Student: What surface of the target does this binder cover?

Tutor: A patch of helices and loops on tRNA (guanine-N(7)-)-methyltransferase from Dictyoglomus, where lysines mix with aromatic, nonpolar and acidic residues. Every structure and binding effect we discuss is computed rather than measured.

Student: The target sequence is: MILNQKSNYFLDWKEVFENENPIFLEIGMGNGEFIVHMAKENLNANFIGIDVSKEIFRKAVSRVKRSGLKNIRLMRIEGSEFLCKFVKSETLSGVYINFPDPWHKKSHKERRLVNEPFIYLVSDRLKNEGIFIFVSDNEEYTKSVWGLLKKFDNFSPLWDHGLRRDFPEYYKTKYARKWLALGLPIYYIGFKKTGNIEIPEYVKEYYPLLNLSKEDLYMPLVEFKIKKEKSSEFIKDILSILPKGLIYRDKNALIKVLDFYYNEESIIADIVCVEGSFRQRFFLDISLKKEVLKISIHDSDDPDPTFGIHKTLAIFASILKEKFTGLELLQNTTRIKEV

The starting minibinder, of 94 residues, is: MSQREKERAIKRALNFFFRTRDAEKALRLAKRLAGDDRKLYRLLARILRRLKYIYEKGEEDGEDEDEVRFEVRRVVWYFLFKNGLEDVDFDVDN

Modelled complex:
């Protein structure tokens, strides 16, 4: 029932559900009312529900358990991250997005889930004839999404023009019923995928997780051999020359060091890495054991091994090699070989 | 009223309501803040009366605070977006 976010990338959904039934995804499932209704009415279909909130997710888990349904799986994860990491091309028969956060401020609209890059992503993960359903209480967000979908030649409307305001057959959750009782409209977008298109390069930059292959799913490390014994102060010597603050920036990536923690054997660096729409915070470990100085991701973290992760290690390795003599490179498993 | 004056009036009326949960007092404040701007007052009244309904219904139905806050934010956002006022700050937890 509950899928761990740390599961293997590109899950074999036939094995997860133990059947080959069509698969539908609800992004932002809330307390699970909609997904449980859909799964109960469609026993020959499989349903995946995702949400980011721990408290809301726990309520959905409880509801699904009470239902006794076996055709539902839940994961606590962000929608675009789920699609990038766990869903192969042409896997989903449908995607439902009910009442997504509209991000009310003008400066926050870039935080919206559904934008042009997202439509490319969903398009890739849908089978042909797969459906995309967007239901909203926000008119401006609806018009934005509708306008995007009309520009895609590989989507066709499920009903007149793909947008309607009265939809008696669509299941109304408690929230939806209360919204309507206030005399306020609900907007229903429905489109069907009719063909494949390629994901543009700028979308791959926006979603860096799309650039990871199965072979890339390892944690990088860099190791140096120290040719002669260093004093007990060597960790402090390293710390004294390590940068804090911004250490890397290009058009798509930014890496910052927030702080350091240390003891006689190691340094932990608190790192923030931003790549396109994807942000990761993790501890980098610099440790000395015997004659080996190792730079790695601290065992307490398991970030996705994007370019930014590899670049962080490479930068720290380069700094150490520049500032200290007697470091012989033993191993560099990063994708950045010039350190 | 200027755009900035409208935004301040809306913020003050909404924050007052969220702090007090008193729709009638919030409506009186809204009328005072709107002055001669009848369009602004009508907008605030539409919002505040709907917020009153949400809180009253939530109490009647035994809804938790998270459900009520979700609903309240959505109603306020709907009216602010529709009127070009999406940059107005408000805090349901106020």
């Amino acid at each position: 029932m509950i899928l761990n976010q740390k599961s293997n990338y590109f899950l074999d959904w036939k094995e997860v559900f133990e059947n080959e039934n069509p698969i539908f995804l609800e992004i932002g499932m809330g307390n699970g009312e909609f997904i449980v209704h859909m799964a109960k009415e469609n026993l020959n279909a499989n349903f995946i529900g995702i949400d980011v909130s721990k408290e809301i997710f726990r309520k959905a888990v409880s509801r699904v358990k009470r239902s006794g349904l076996k055709n539902i799986r839940l994961m606590r994860i962000e929608g675009s991250e789920f699609l990038c990491k766990f869903v192969k091309s042409e896997t989903l028969s449908g995607v439902y997005i009910n009442f997504p956060d509209p991000w009310h401020k003008k400066s926050h609209k870039e935080r919206r889930l559904v934008n042009e890059p997202f439509i490319y992503l969903v398009s890739d993960r849908l089978k042909n004839e797969g459906i995309f359903i967007f239901v909203s209480d926000n008119e401006e967000y609806t018009k934005s999404v509708w306008g995007l979908l009309k520009k895609f030649d590989n989507f066709s409307p499920l009903w007149d023009h793909g947008l309607r305001r009265d939809f008696p057959e669509y299941y109304k959750t408690k929230y939806a019923r209360k919204w309507l009782a206030l005399g306020l409209p609900i907007y229903y977008i429905g489109f069907k995928k009719t063909g494949n298109i390629e994901i543009p390069e700028y979308v791959k930059e926006y979603y860096p997780l799309l650039n990871l292959s199965k072979e890339d799913l390892y944690m990088p490390l860099v190791e140096f051999k120290i040719k002669k014994e260093k004093s007990s102060e060597f960790i402090k010597d390293i710390l004294s020359i390590l940068p804090k603050g911004l250490i890397y920036r290009d058009k798509n990536a930014l890496i910052k060091v927030l702080d350091f923690y240390y003891n006689e054997e190691s340094i932990i660096a608190d790192i923030v890495c931003v790549e396109g729409s994807f942000r990761q915070r993790f501890f980098l470990d610099i440790s000395l054991k015997k004659e080996v100085l190792k730079i790695s991701i601290h065992d307490s973290d398991d970030p996705d091994p994007t370019f930014g992760i590899h670049k962080t290690l490479a930068i720290f390795a380069s700094i150490l090699k520049e500032k200290f003599t007697g470091l012989e490179l033993l191993q560099n498993t990063t994708r950045i070989k010039e350190v | 009223m200027s755009q900035r004056e409208k935004e301040r009036a809306i913020k003050r009326a909404l924050n007052f309501f969220f702090r007090t949960r008193d729709a009638e007092k919030a409506l009186r404040l809204a009328k005072r803040l709107a002055g001669d701007d009848r369009k602004l007052y009508r907008l605030l009244a539409r919002i505040l009366r709907r917020l009153k309904y949400i809180y009253e219904k939530g109490e009647e139905d035994g809804e938790d605070e998270d459900e009520v806050r979700f609903e309240v934010r959505r109603v306020v956002w709907y009216f602010l977006f529709k009127n070009g006022l999406e940059d107005v700050d408000f805090d349901v937890d106020n």

Each design is compared with the best so far, the parent sequence. Binder loop residue D87 hydrogen-bonds to the backbone of target K106. What would you expect from D to Q at position 87?

Tutor: Expect much weaker binding, likely. No reliable bound arrangement emerges. Glutamine is longer and uncharged, and may suit that backbone contact poorly.

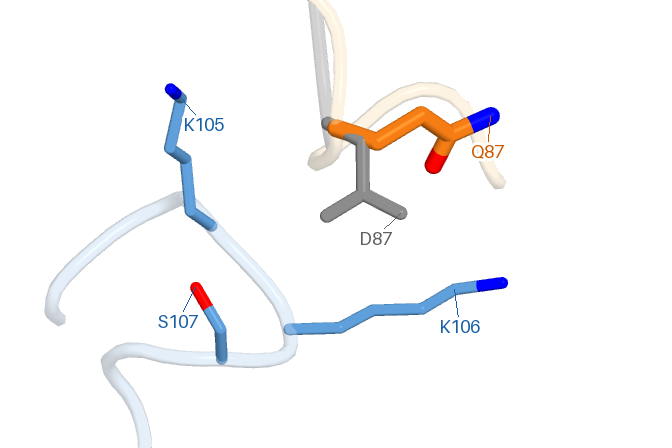
D to Q at position 87, overlaid on the parent pose near target K105 and K106, with the old side chain gray, the new orange and target residues blue. Each close-up shows one of several predicted models, with close polar atoms joined by dashes; the text follows the consensus of the predictions, so the two can differ.

Student: Binder loop residue E63 forms a salt bridge with target K178. E to R at position 63: keep or toss?

Tutor: Toss; predicted binding worsens sharply, and the binder's placement becomes uncertain. Arginine probably turns attraction to the lysine into repulsion.

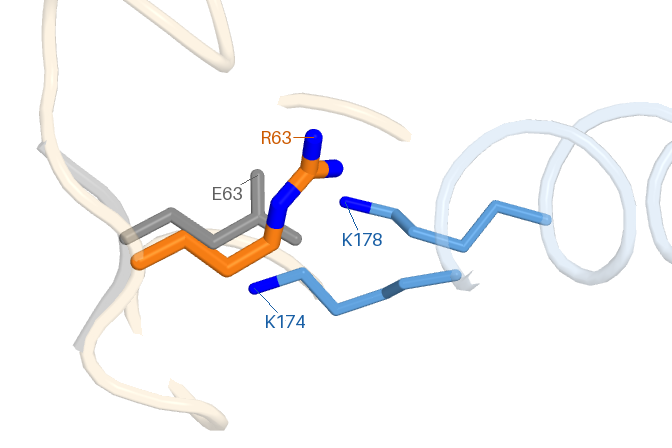
E to R at position 63, overlaid on the parent pose near target K174 and K178.

Student: F79, in binder helix 4, rests against target L184. What's the effect of F to W at position 79?

Tutor: Negative, and strongly so in the prediction. There is no dependable complex to inspect, but the larger ring may not fit.

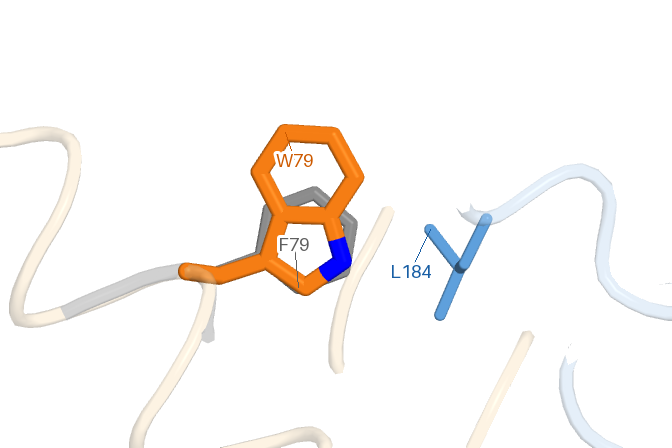
F to W at position 79, overlaid on the parent pose near target L184.

Student: Binder loop residue E86 lies against target K106 and pairs with its charge. Evaluate the effect of E to Y at position 86 on affinity.

Tutor: Predicted affinity decreases greatly, with no clear docking position. Losing the salt bridge is a plausible cause.

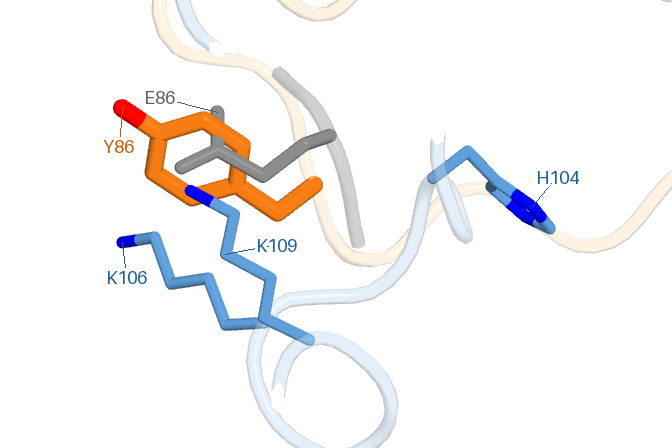
E to Y at position 86, overlaid on the parent pose near target H104, K106 and K109.

Student: R74, in binder helix 4, hydrogen-bonds to the target backbone at F99 and P100, touches F99, D137 and Y175, and forms a salt bridge with D137. Might Y in its place, R to Y at position 74, bind more poorly?

Tutor: Yes, far poorer binding is expected, and the bound arrangement is unresolved. Tyrosine lacks the positive charge and probably cannot reproduce those backbone bonds.

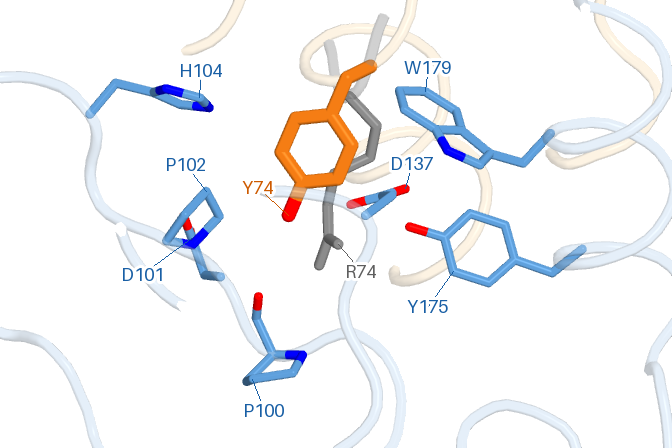
R to Y at position 74, with target P100, D137 and Y175.

Student: In the binder, K82 of helix 4 grazes target E139, and loop residue D89 forms a salt bridge with target K105. What would you expect from K to R at position 82 with D to T at position 89?

Tutor: Expect much weaker binding, probably, with no trustworthy placement. Threonine cannot keep the salt bridge, but neither substitution can be blamed alone.

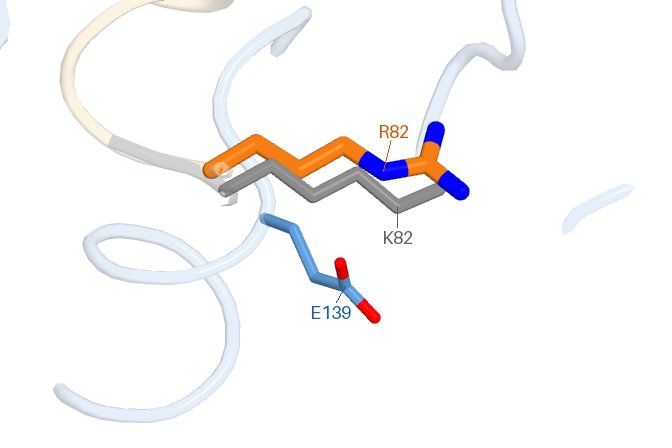
K to R at position 82, overlaid on the parent pose near target E139.

Student: Binder R74 pairs with target D137. R to D at position 74: keep or toss?

Tutor: Toss; modelled binding worsens greatly, leaving no convincing complex. Aspartate would likely repel the acid that arginine attracts.

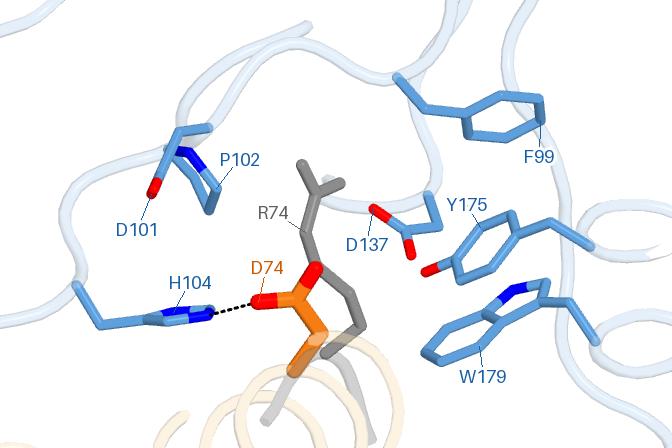
R to D at position 74, with target F99, D101 and D137.

Student: In binder helix 4, Y78 sits against target W179, L184 and P185, while K82 brushes target E139. What's the effect of Y to K at position 78 with K to W at position 82?

Tutor: Negative, by a wide predicted margin, and the docking is uncertain. Lysine may suit that nonpolar patch badly, though the bulky tryptophan could also contribute.

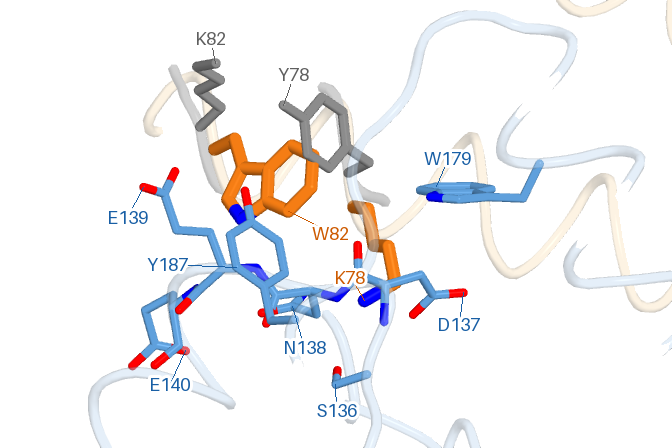
Y to K at position 78 and K to W at position 82, overlaid on the parent pose near target E139 and W179.

Student: Evaluate R to T at position 74, where the binder's arginine reaches the backbone of target F99 and P100.

Tutor: Computed affinity decreases steeply, without a reliable bound structure. Threonine is neutral and presumably too short to reach, so avoiding a negative charge seems insufficient.

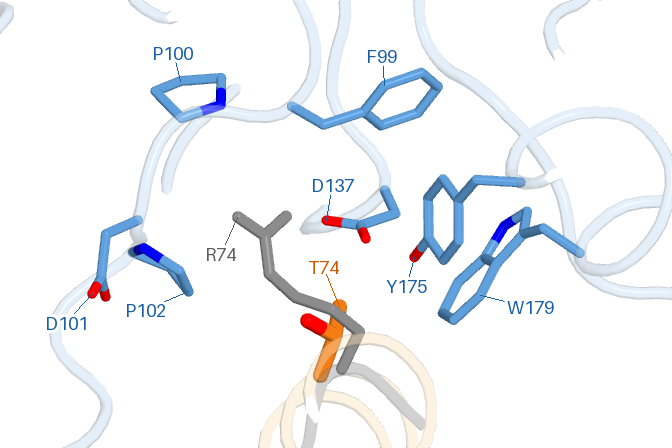
R to T at position 74, overlaid on the parent pose near target F99, P100 and D137.

Student: In binder helix 4, E67 forms a salt bridge with target K174, and Y78 contacts target W179, L184 and P185. Might a design with E to Y at position 67 and Y to W at position 78 bind more poorly?

Tutor: Yes, much poorer binding is expected, with no settled placement. The lost charge pair, crowding by tryptophan, or both could be responsible.

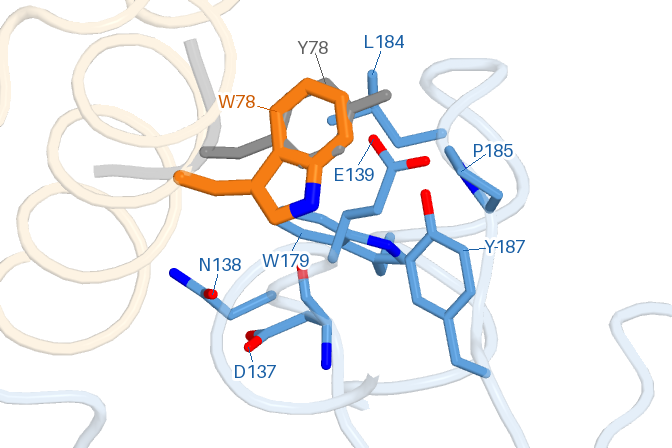
Y to W at position 78, overlaid on the parent pose near target W179, L184 and P185.

Student: What would you expect from D to N at position 87, where the binder bonds to the backbone of target K106?

Tutor: Expect far weaker binding, likely, and an ill-defined complex. Both asparagine and glutamine remove the charge, which may matter near the target's lysines. The backbone bond alone doesn't explain it.

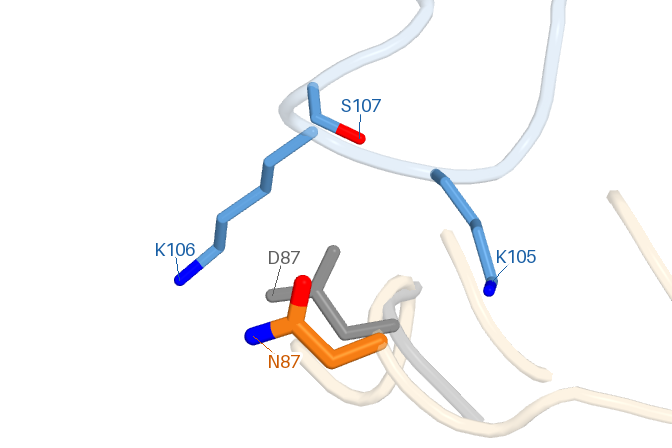
D to N at position 87, overlaid on the parent pose near target K105 and K106.

Student: Binder Y78 leans on target W179, L184 and P185. Y to H at position 78: keep or toss?

Tutor: Keep; predicted binding improves, and this becomes the parent sequence. Histidine retains W179 and L184 but leaves P185. Binder R74 gains contact with target W179, while binder R50 stops packing against target L182. A smaller ring may fit more comfortably, though the contacts don't establish why.

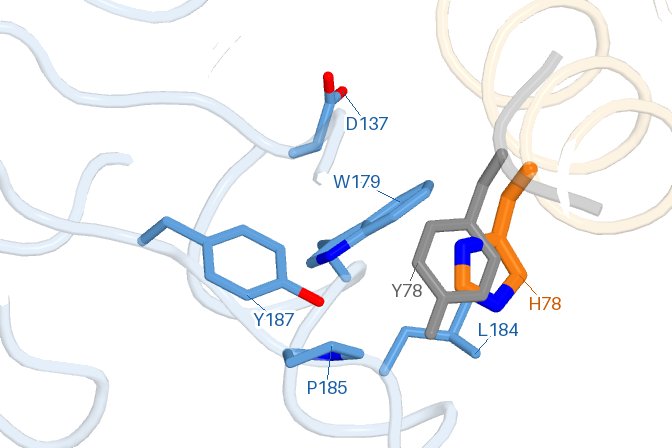
Y to H at position 78, with target W179, L184 and P185.

Student: K57, in binder helix 3, now has no consistent target contact, and F70, in helix 4, touches target Y175. What's the effect of K to L at position 57 with F to W at position 70?

Tutor: Positive. The predicted gain is large, and both join H78 in the parent sequence. L57 meets target K178, and W70 spans target F99 and Y175. Binder R50 regains its packing against target L182, though binder E67 loses its bridge to target K174, and binder R74 its packing against target D137 and W179. Added nonpolar contact probably helps, but the credit cannot be divided between the substitutions.

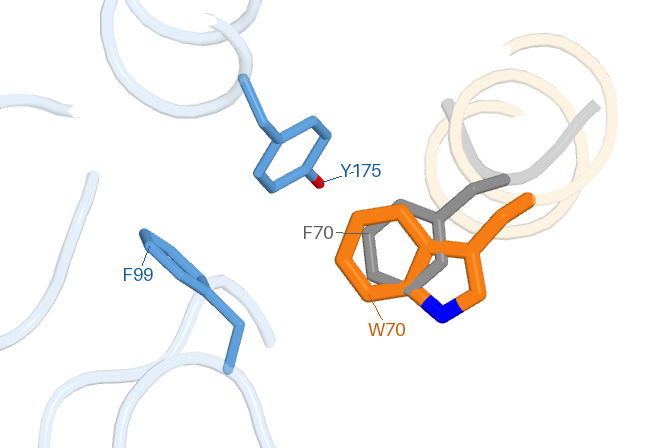
F to W at position 70, with target F99 and Y175.

Student: R50, in binder helix 3, lies against target L182 and hydrogen-bonds to its backbone. Evaluate R to A at position 50.

Tutor: Predicted affinity increases, so A50 is carried forward. Alanine still touches L182, without the hydrogen bond. Binder Y53 gains target K178 and A181, while binder W77 loses its hydrogen bond to target H104. The small side chain may let helix 3 settle closer.

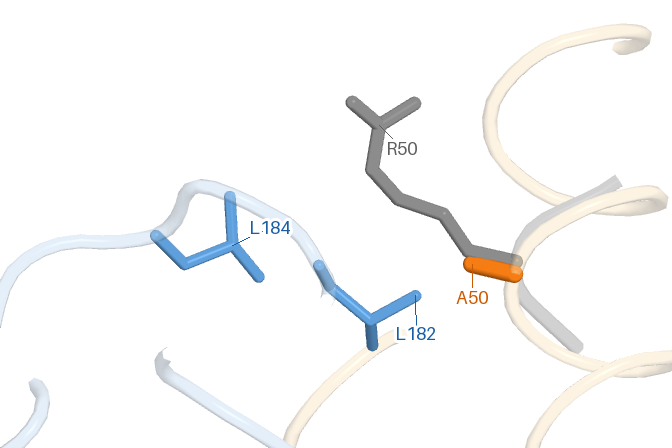
R to A at position 50, with target L182 and L184.

Student: Binder R74 still holds the target's F99 and P100 backbone, touches F99 and Y175, and pairs with D137. Might R to E at position 74 give poorer binding?

Tutor: Yes, far poorer binding is expected. Glutamate sits close to target D101 and D137, suggesting repulsion. Binder W77 trades target P102 for K105, and binder D89 loses its bridge to that lysine.

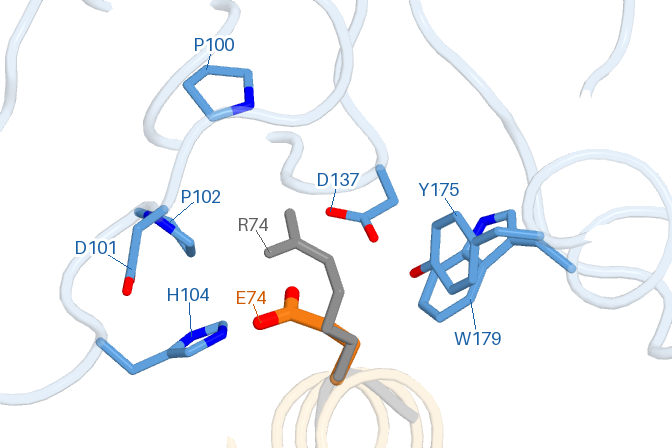
R to E at position 74, with target D101, D137 and Y175.

Student: The parent sequence keeps those R74 contacts, while its D87 now only skims target K105. What would you expect from R to V at position 74 with D to V at position 87?

Tutor: Expect much weaker binding, probably. V74 touches target Y175 and W179 but makes no polar bonds, and V87 has no lasting contact. Binder W77 loses target P102, and binder D89 its bridge to target K105. Losing arginine plausibly matters, as in the other designs at 74, but V87 may contribute.

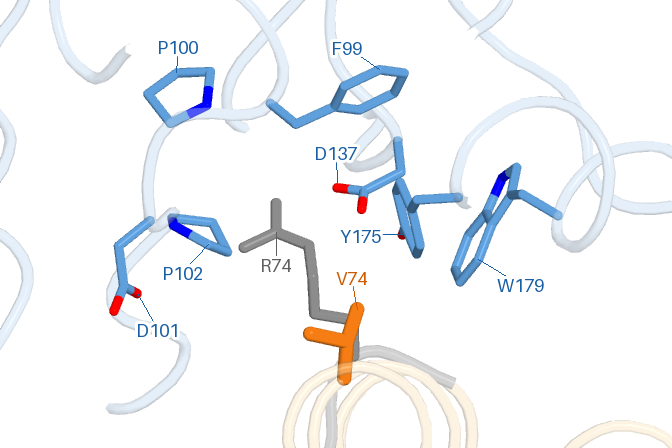
R to V at position 74, with target D137, Y175 and W179.

Student: Which design ranks best overall?

Tutor: The one carrying A50, L57, W70 and H78, predicted to bind far better than the start: MSQREKERAIKRALNFFFRTRDAEKALRLAKRLAGDDRKLYRLLARILRALKYIYELGEEDGEDEDEVRWEVRRVVWHFLFKNGLEDVDFDVDN

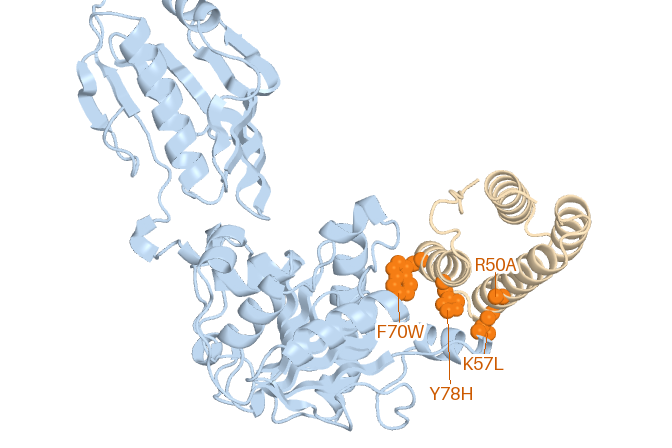
The whole final complex, with the target pale blue, the binder pale orange and side chains that differ from the start as orange spheres.

Student: So what does this target want from a binder?

Tutor: The predictions favor arginine at binder position 74, reaching the target's F99 and P100 backbone and pairing with D137. Aromatic, acidic and short polar replacements all fare far worse.

Around it, they favor rings along binder helix 4: W70 against target Y175, W77 against P102 and H104, H78 against W179 and L184, and F79 against L184. Size seems to matter, since histidine beats tyrosine at 78 and phenylalanine beats tryptophan at 79. On helix 3, they favor a small A50 beside Y53 and I54 over target L182, and, at least together with W70, L57 against target K178.

Finally, they favor acids facing the target's lysines, as binder E63, D64, E71 and D89 do. Avoid reversing the charge at 63, and be wary of neutralizing 86 or 87, although neither holds a steady contact in the final complex.